The binder covered a long, mostly helical surface of its target, an antitoxin or one domain of it. Hydrophobic side chains alternated there with acidic ones, and beyond a short loop the site ended in a stretch rich in arginine.

Target: MYMTVLSLADARASLSKHVESAVTTHERFEITRNGARVAVLMSAEDYDALVETVDILSNPDEVAALRTAIAELESGDVSSADEVRAAMVARGRLAG

Starting binder, an 81-residue miniprotein with four helices: SRAFFEYALYLSVALKSGKPVDPYVIVTLLAKMVDEMGDYKSLTLDILERAKKYFEKQEGEENKKSLELVKEMIKAVEAED

Computed backbone of the complex, before any changes:
């Protein structure tokens, strides 16, 4: 996946715009200075998600529990698209 | 809860794998993500868009129904404040 590349000068010039894009569209920016990668701009949401993902992957018990939970789901605790739509409408998440 | 991130992790890997994924699993987990997303609207939309692209390439009745459901989920999540 390509990240948008910004010079340090470009990042400084339009910081608010790039922060808004990072927050609203999940965009990530690579900031260069004299041609070298020196920083990354991402939303706080993306940073938290990355840290949480690393925490899960770093814990073998959590990885094993995730595999077990997915295997149990695949064996019978799943719903069709029609059933999911109906349930989501019933709980106000989708318009009926 | 950490379950939300676990669903996101599983779907990110599964939808990128190039292998067929059970549409029942995908839509069940997506519904859980939408219910539990809290402040993580943008991550939820990213996974929904990946699922949309996945289903656009699939054939069959359940995959087509799943595509339409994912489109509805995207609209609903985008409309939340």
């Amino acid at each position: 996946m390509y990240m948008t590349v910004l010079s340090l000068a470009d990042a400084r010039a339009s910081l608010s715009k790039h922060v808004e894009s990072a927050v609203t569209t999940h965009e990530r920016f690579e900031i260069t200075r004299n041609g070298a990668r020196v920083a990354v701009l991402m939303s706080a949401e993306d940073y938290d998600a990355l840290v949480e993902t690393v925490d899960i992957l770093s814990n073998p018990d959590e990885v094993a529990a995730l595999r077990t939970a997915i295997a149990e789901l695949e064996s019978g605790d799943v719903s069709s698209a029609d059933e999911v739509r109906a349930a989501m409408v019933a709980r106000g998440r989708l318009a009926g | 809860s950490r379950a939300f991130f676990e669903y996101a992790l599983y779907l990110s890997v599964a939808l990128k794998s190039g292998k067929p994924v059970d549409p029942y699993v995908i839509v069940t987990l997506l519904a859980k993500m939408v219910d539990e997303m809290g402040d993580y609207k943008s991550l939820t939309l990213d996974i929904l868009e990946r699922a949309k692209k996945y289903f656009e390439k699939q054939e069959g009745e359940e995959n087509k129904k799943s595509l339409e459901l994912v489109k509805e989920m995207i609209k609903a999540v985008e409309a939340e404040d």

All structures and effects on binding described here came from computation, not experiment. Each variant was compared with its parent, the best design up to that point.

Introducing glycine in place of Glu62 and isoleucine in place of Leu69 greatly decreased predicted affinity. In the parent's fourth helix, Glu62 had hydrogen-bonded to the backbone of target Ala81, while Leu69 lay against target Ala81, Val84 and Arg85. The variant had no reliable binding geometry, so the loss could not be traced to either change.

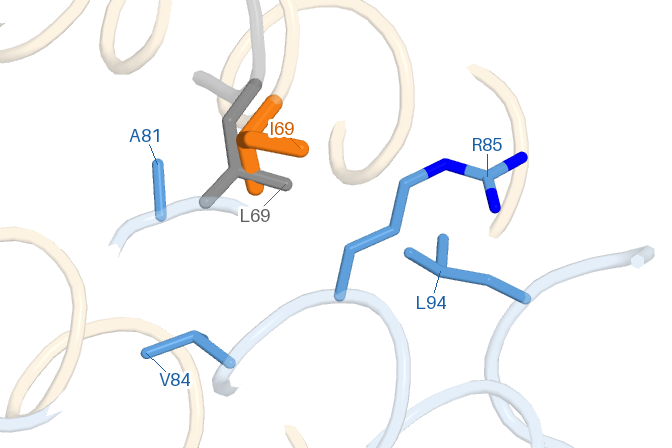
Isoleucine in place of Leu69 near target Ala81, Val84 and Arg85, with the old side chain gray, the new one orange and the target blue. Each close-up shows one of several predicted models, with close polar atoms joined by dashes; only those that persist from model to model count as bonds in the text.

For isoleucine in place of Arg2 and alanine in place of Leu69, the computed effect was strongly unfavorable. Arg2, in the first helix, had formed salt bridges with target Glu52 and Glu62. Isoleucine cannot pair with those charges, and alanine offers less hydrophobic surface than leucine, though the complex was too uncertain to show which mattered.

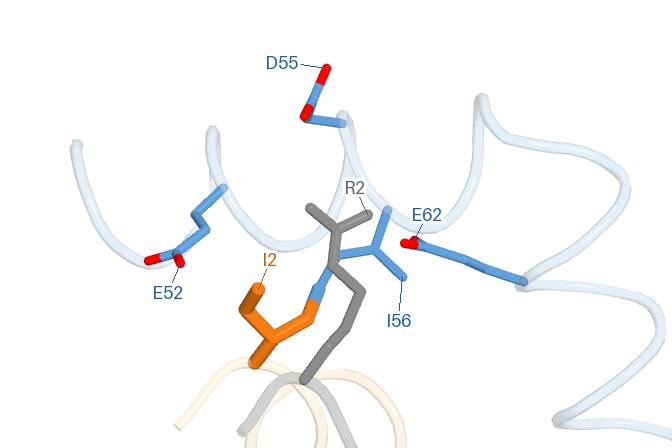
Isoleucine in place of Arg2, near target Glu52, Ile56 and Glu62.

The effect of tryptophan in place of Tyr24, leucine in place of Ala31 and glutamate in place of Leu69 was a large reduction in predicted binding. From the second helix, Tyr24 had covered target Val78, Ser79 and Ser80, and Ala31 had touched target Met88. No dependable complex emerged; extra bulk or a charge on a largely nonpolar patch may have been responsible.

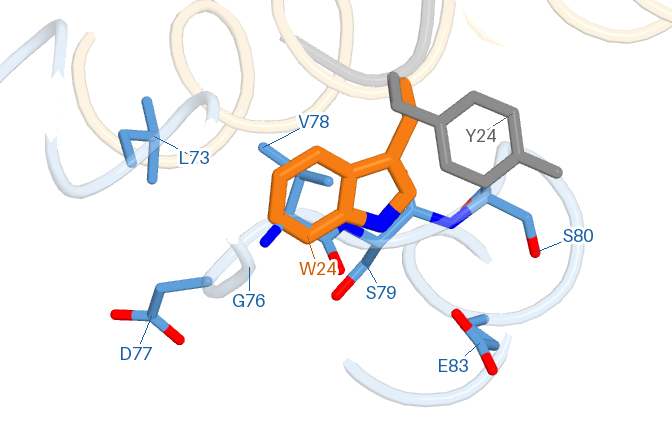
Tryptophan in place of Tyr24, laid onto the parent's pose near target Val78, Ser79 and Ser80.

With phenylalanine in place of Leu15 and isoleucine in place of Val25, binding was expected to be comparable. Neither residue at position 15 engaged the target steadily, and isoleucine met target Glu74 as valine had. The parent was retained.

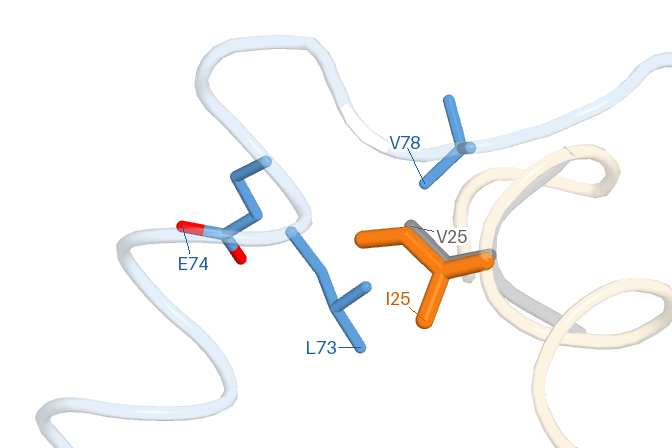
Isoleucine in place of Val25, near target Leu73, Glu74 and Val78.

Asparagine in place of Ser66, leucine in place of Glu72 and methionine in place of Glu80 sharply weakened the modelled interaction. Ser66 had been peripheral, but the two glutamates had paired with target Arg85 and Arg93, respectively. Removing both charges may have been costly, although the variant could not be placed with confidence.

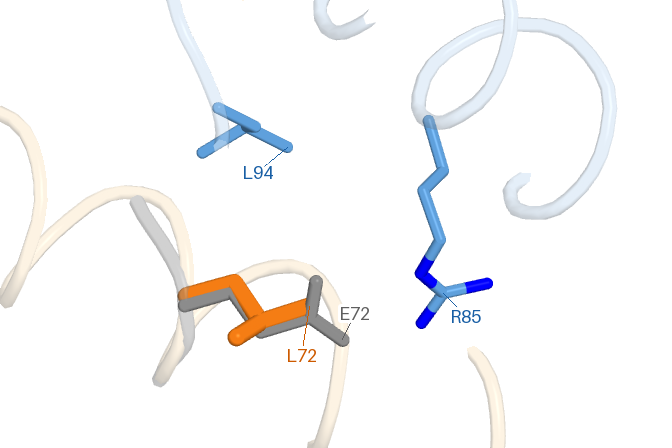
Leucine in place of Glu72, laid onto the parent's pose near target Arg85 and Leu94.

Introducing lysine in place of Arg2, tryptophan in place of Thr28 and alanine in place of Lys41 lowered predicted affinity severely and left the complex uncertain. Lysine preserved the charge at position 2, and Lys41 had bonded to target Glu45 through its backbone, which alanine shares. Thr28 was therefore a plausible suspect, since it had nestled against target Val78 and hydrogen-bonded to the backbone of target Ser79.

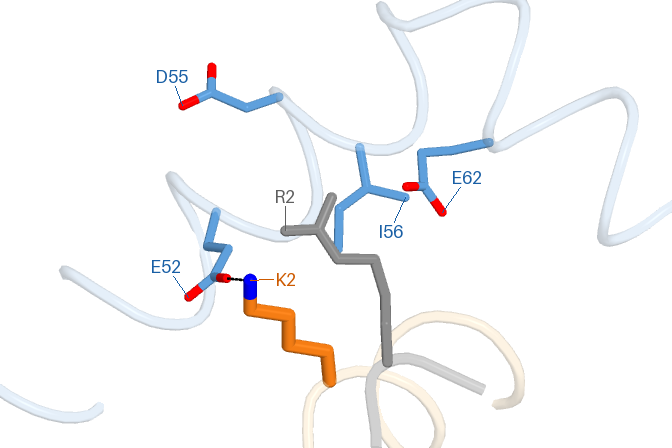
Lysine in place of Arg2, near target Glu52, Ile56 and Glu62.

Tryptophan in place of Thr28, now with phenylalanine in place of Glu62, was highly unfavorable for computed binding. Again no trustworthy geometry was found. Both original side chains had bonded to the target's backbone, and large aromatic rings probably could not fill those roles.

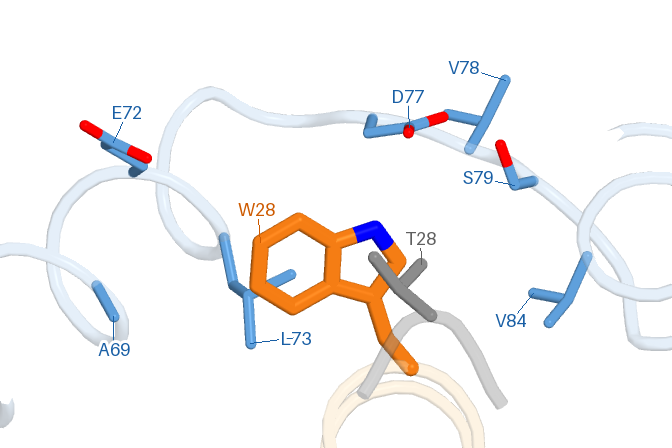
Tryptophan in place of Thr28, near target Leu73, Val78 and Ser79.

The effect of tyrosine in place of Glu6 and valine in place of Leu43 was a large predicted improvement. Glu6, in the first helix, had touched target Ile56 and Leu66 while holding its negative charge near target Glu62. Tyrosine removed that repulsion, extended the packing to target Ala65 and hydrogen-bonded to the same glutamate. Binder Leu9 also gained contact with target Leu66, and binder Lys32 with target Leu73. Position 43 only grazed target Ala49 before and after, so tyrosine was the likelier cause. This variant became the parent.

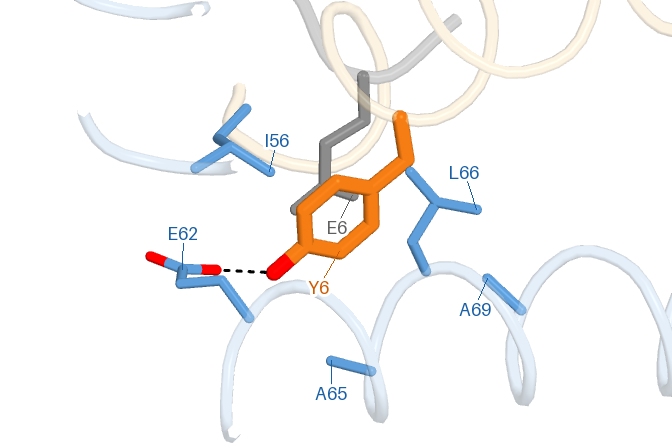
Tyrosine in place of Glu6, near target Ile56, Glu62, Ala65 and Leu66.

With glutamine in place of Lys32, tyrosine in place of Val34 and proline in place of Val43, binding was expected to be much poorer. Glutamine largely withdrew from target Leu73. Tyrosine added a hydrogen bond to the backbone of target Arg93, but binder Asp35 lost its backbone bond to that arginine, and binder Ala31 left target Met88. Proline, which lacks an amide hydrogen, may also have disturbed the third helix.

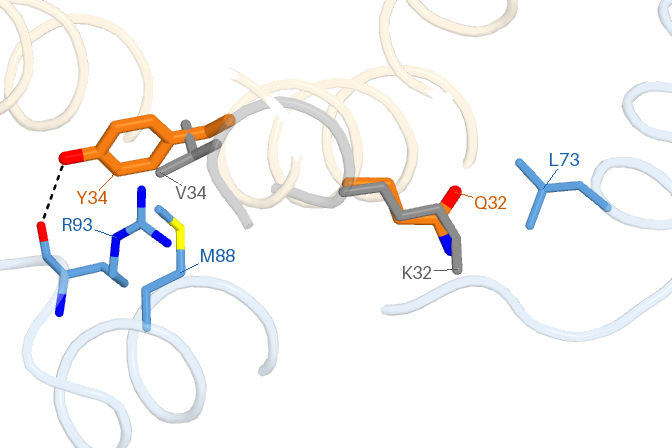
Tyrosine in place of Val34 and glutamine in place of Lys32, near target Leu73, Met88 and Arg93.

Tryptophan in place of Tyr6, glycine in place of Leu9 and lysine in place of Tyr10 greatly weakened the predicted interaction. Tryptophan lost target Ile56 and the bond to target Glu62. Glycine gave up most of leucine's packing on target Thr53, Ile56, Leu57 and Leu66. Lysine still reached target Ile70 but lacked tyrosine's hydrogen bond to target Glu74. Together, the changes apparently loosened the first helix's hold.

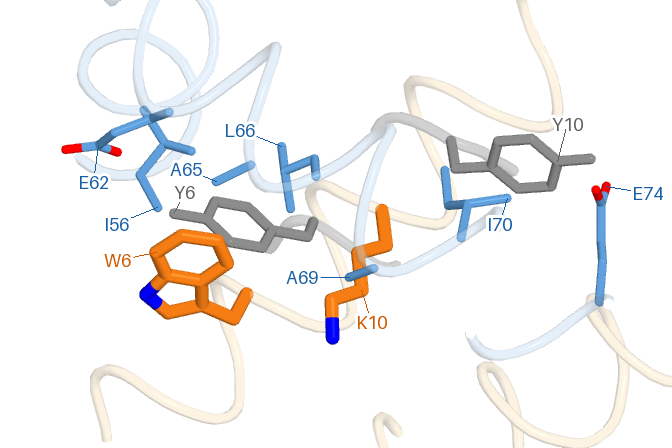
Tryptophan in place of Tyr6 and lysine in place of Tyr10, near target Glu62, Leu66, Ile70 and Glu74.

Introducing isoleucine in place of Leu9 and leucine in place of Val25 increased predicted affinity. Isoleucine kept the same target neighbors, while leucine settled against target Glu74 and Val78, which valine had only brushed in this parent. Because isoleucine at position 25 had earlier brought no evident gain, leucine's longer reach may have mattered. Both changes were carried forward, although binder Tyr10 lost its bond to target Glu74.

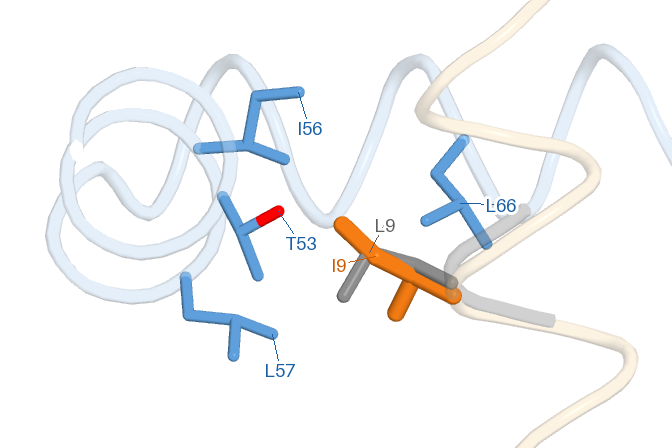
Isoleucine in place of Leu9, near target Thr53, Ile56, Leu57 and Leu66.

For phenylalanine in place of Leu69, glycine in place of Ala76 and leucine in place of Glu80, the computed effect was very unfavorable. Phenylalanine reached further, to target Met88 and Leu94, but binder Val27 lost target Val84. The salt bridge from position 80 to target Arg93 disappeared, as did binder Val34's backbone bond to it. Glycine may also have destabilized the fourth helix.

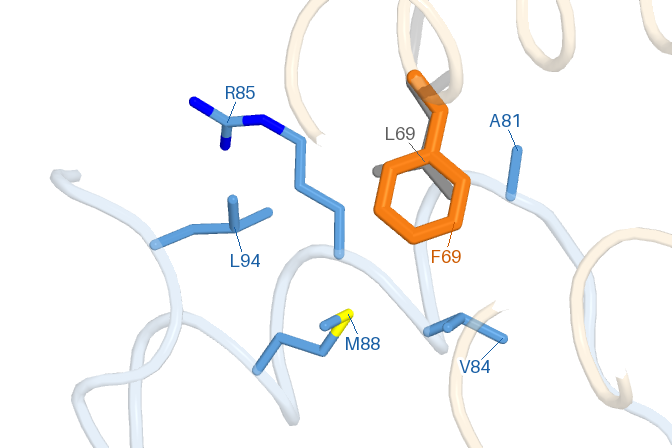
Phenylalanine in place of Leu69, near target Val84, Arg85, Met88 and Leu94.

The effect of phenylalanine in place of Asp35, glutamine in place of Tyr40 and leucine in place of Glu72 was a reduction in predicted binding. Phenylalanine and leucine still lay against the target's arginines, but without the salt bridges from position 35 to Arg91 and Arg93 and from position 72 to Arg85. Glutamine also surrendered most of the loop tyrosine's contact with target Glu45, Asp48 and Ala49.

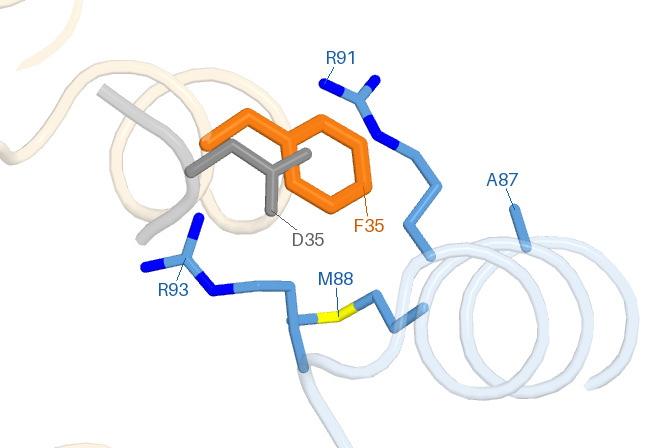
Phenylalanine in place of Asp35, near target Met88, Arg91 and Arg93.

With asparagine in place of Asp39, glycine in place of Ser42 and leucine in place of Val43, binding was expected to be better. Asparagine packed against target Glu45, perhaps because this loop position no longer repelled it. The restored leucine made firmer contact with target Ala49. Glycine lost serine's packing on target His26 and its hydrogen bond to target Asp46, so the contacts did not show whether it helped. All three changes entered the parent.

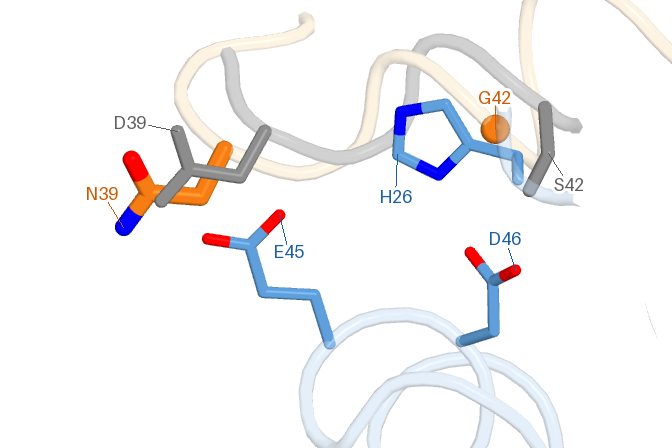
Glycine in place of Ser42 and asparagine in place of Asp39, near target His26, Glu45 and Asp46.

Threonine in place of Val34 and proline in place of Glu72 left the modelled interaction about as strong as before. Yet position 34 lost its packing on target Met88 and its backbone bond to target Arg93, and position 72 lost its salt bridge to target Arg85. A new backbone bond from binder Glu68 to that Arg85 hardly explained such tolerance. The parent stayed.

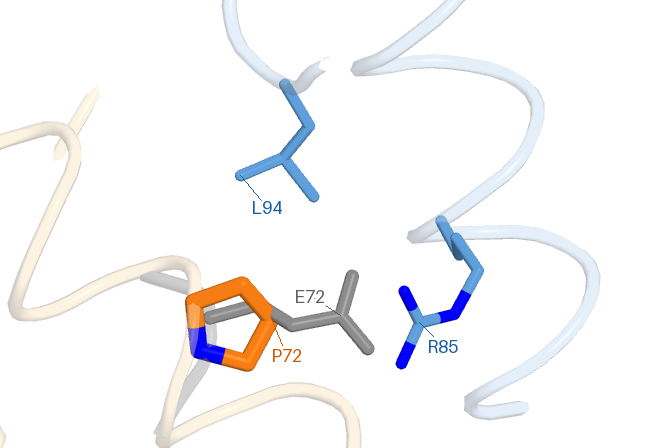
Proline in place of Glu72, near target Arg85 and Leu94.

Introducing glutamine in place of Asp35 and lysine in place of Ser66 decreased predicted affinity. Neutral glutamine forfeited the salt bridge and backbone bond to target Arg93. Lysine remained marginal at target Ala81, though nearby binder Glu62 lost its hydrogen bond there. As with phenylalanine, the result suggested a preference for negative charge at position 35.

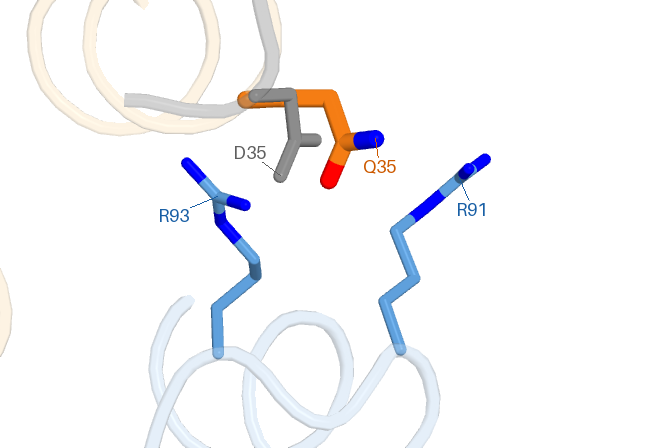
Glutamine in place of Asp35, near target Arg91 and Arg93.

Histidine in place of Tyr6, glutamine in place of Leu43 and alanine in place of Glu72 were together unfavorable for computed binding. Histidine kept the bond to target Glu62 but no longer packed on it or on target Ile56. Glutamine gained a hydrogen bond to target Thr53, and alanine traded target Arg85 for target Leu94. Since the Arg85 salt bridge had earlier seemed dispensable, reduced packing at position 6 was a plausible cause.

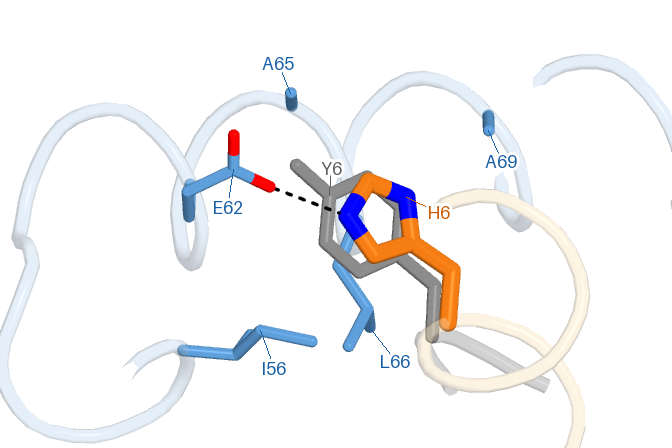
Histidine in place of Tyr6, near target Ile56, Glu62, Ala65 and Leu66.

The best design overall carried Tyr6, Ile9, Leu25, Asn39 and Gly42. It had a confidently modelled interface and was predicted to bind far better than the starting binder.

Final binder: SRAFFYYAIYLSVALKSGKPVDPYLIVTLLAKMVDEMGNYKGLTLDILERAKKYFEKQEGEENKKSLELVKEMIKAVEAED

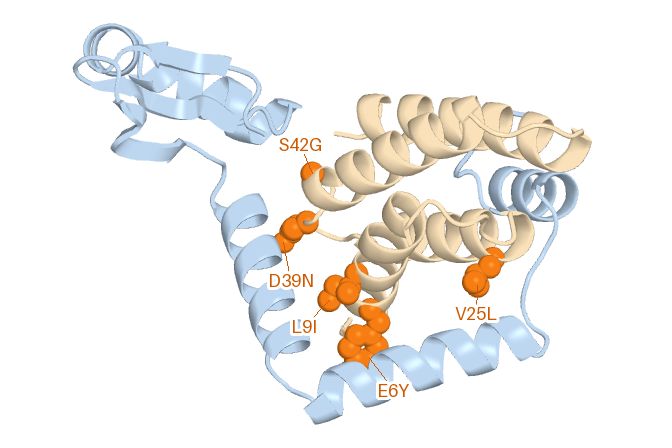
The final complex, with the target pale blue, the binder pale orange and side chains that differ from the start as orange spheres.

Although changes were never tested singly, the predictions favored a consistent pattern. Target Ile56, Leu57 and Leu66 suited tyrosine at binder position 6, with its bond to target Glu62, and a branched hydrophobic residue at position 9. The target's Val78 to Met88 stretch suited binder Tyr24, Leu25, Thr28, Glu62 and Leu69; every replacement of Leu69 belonged to a much poorer variant. Among charges, the predictions favored binder Arg2 facing the target's glutamates and binder Asp35 and Glu80 facing target Arg93, while binder Glu72 was less clearly needed. They disfavored acidic side chains beside target Glu45 and Glu62, glycine at binder position 9, and bulky rings in place of the binder side chains that bonded to the target's backbone.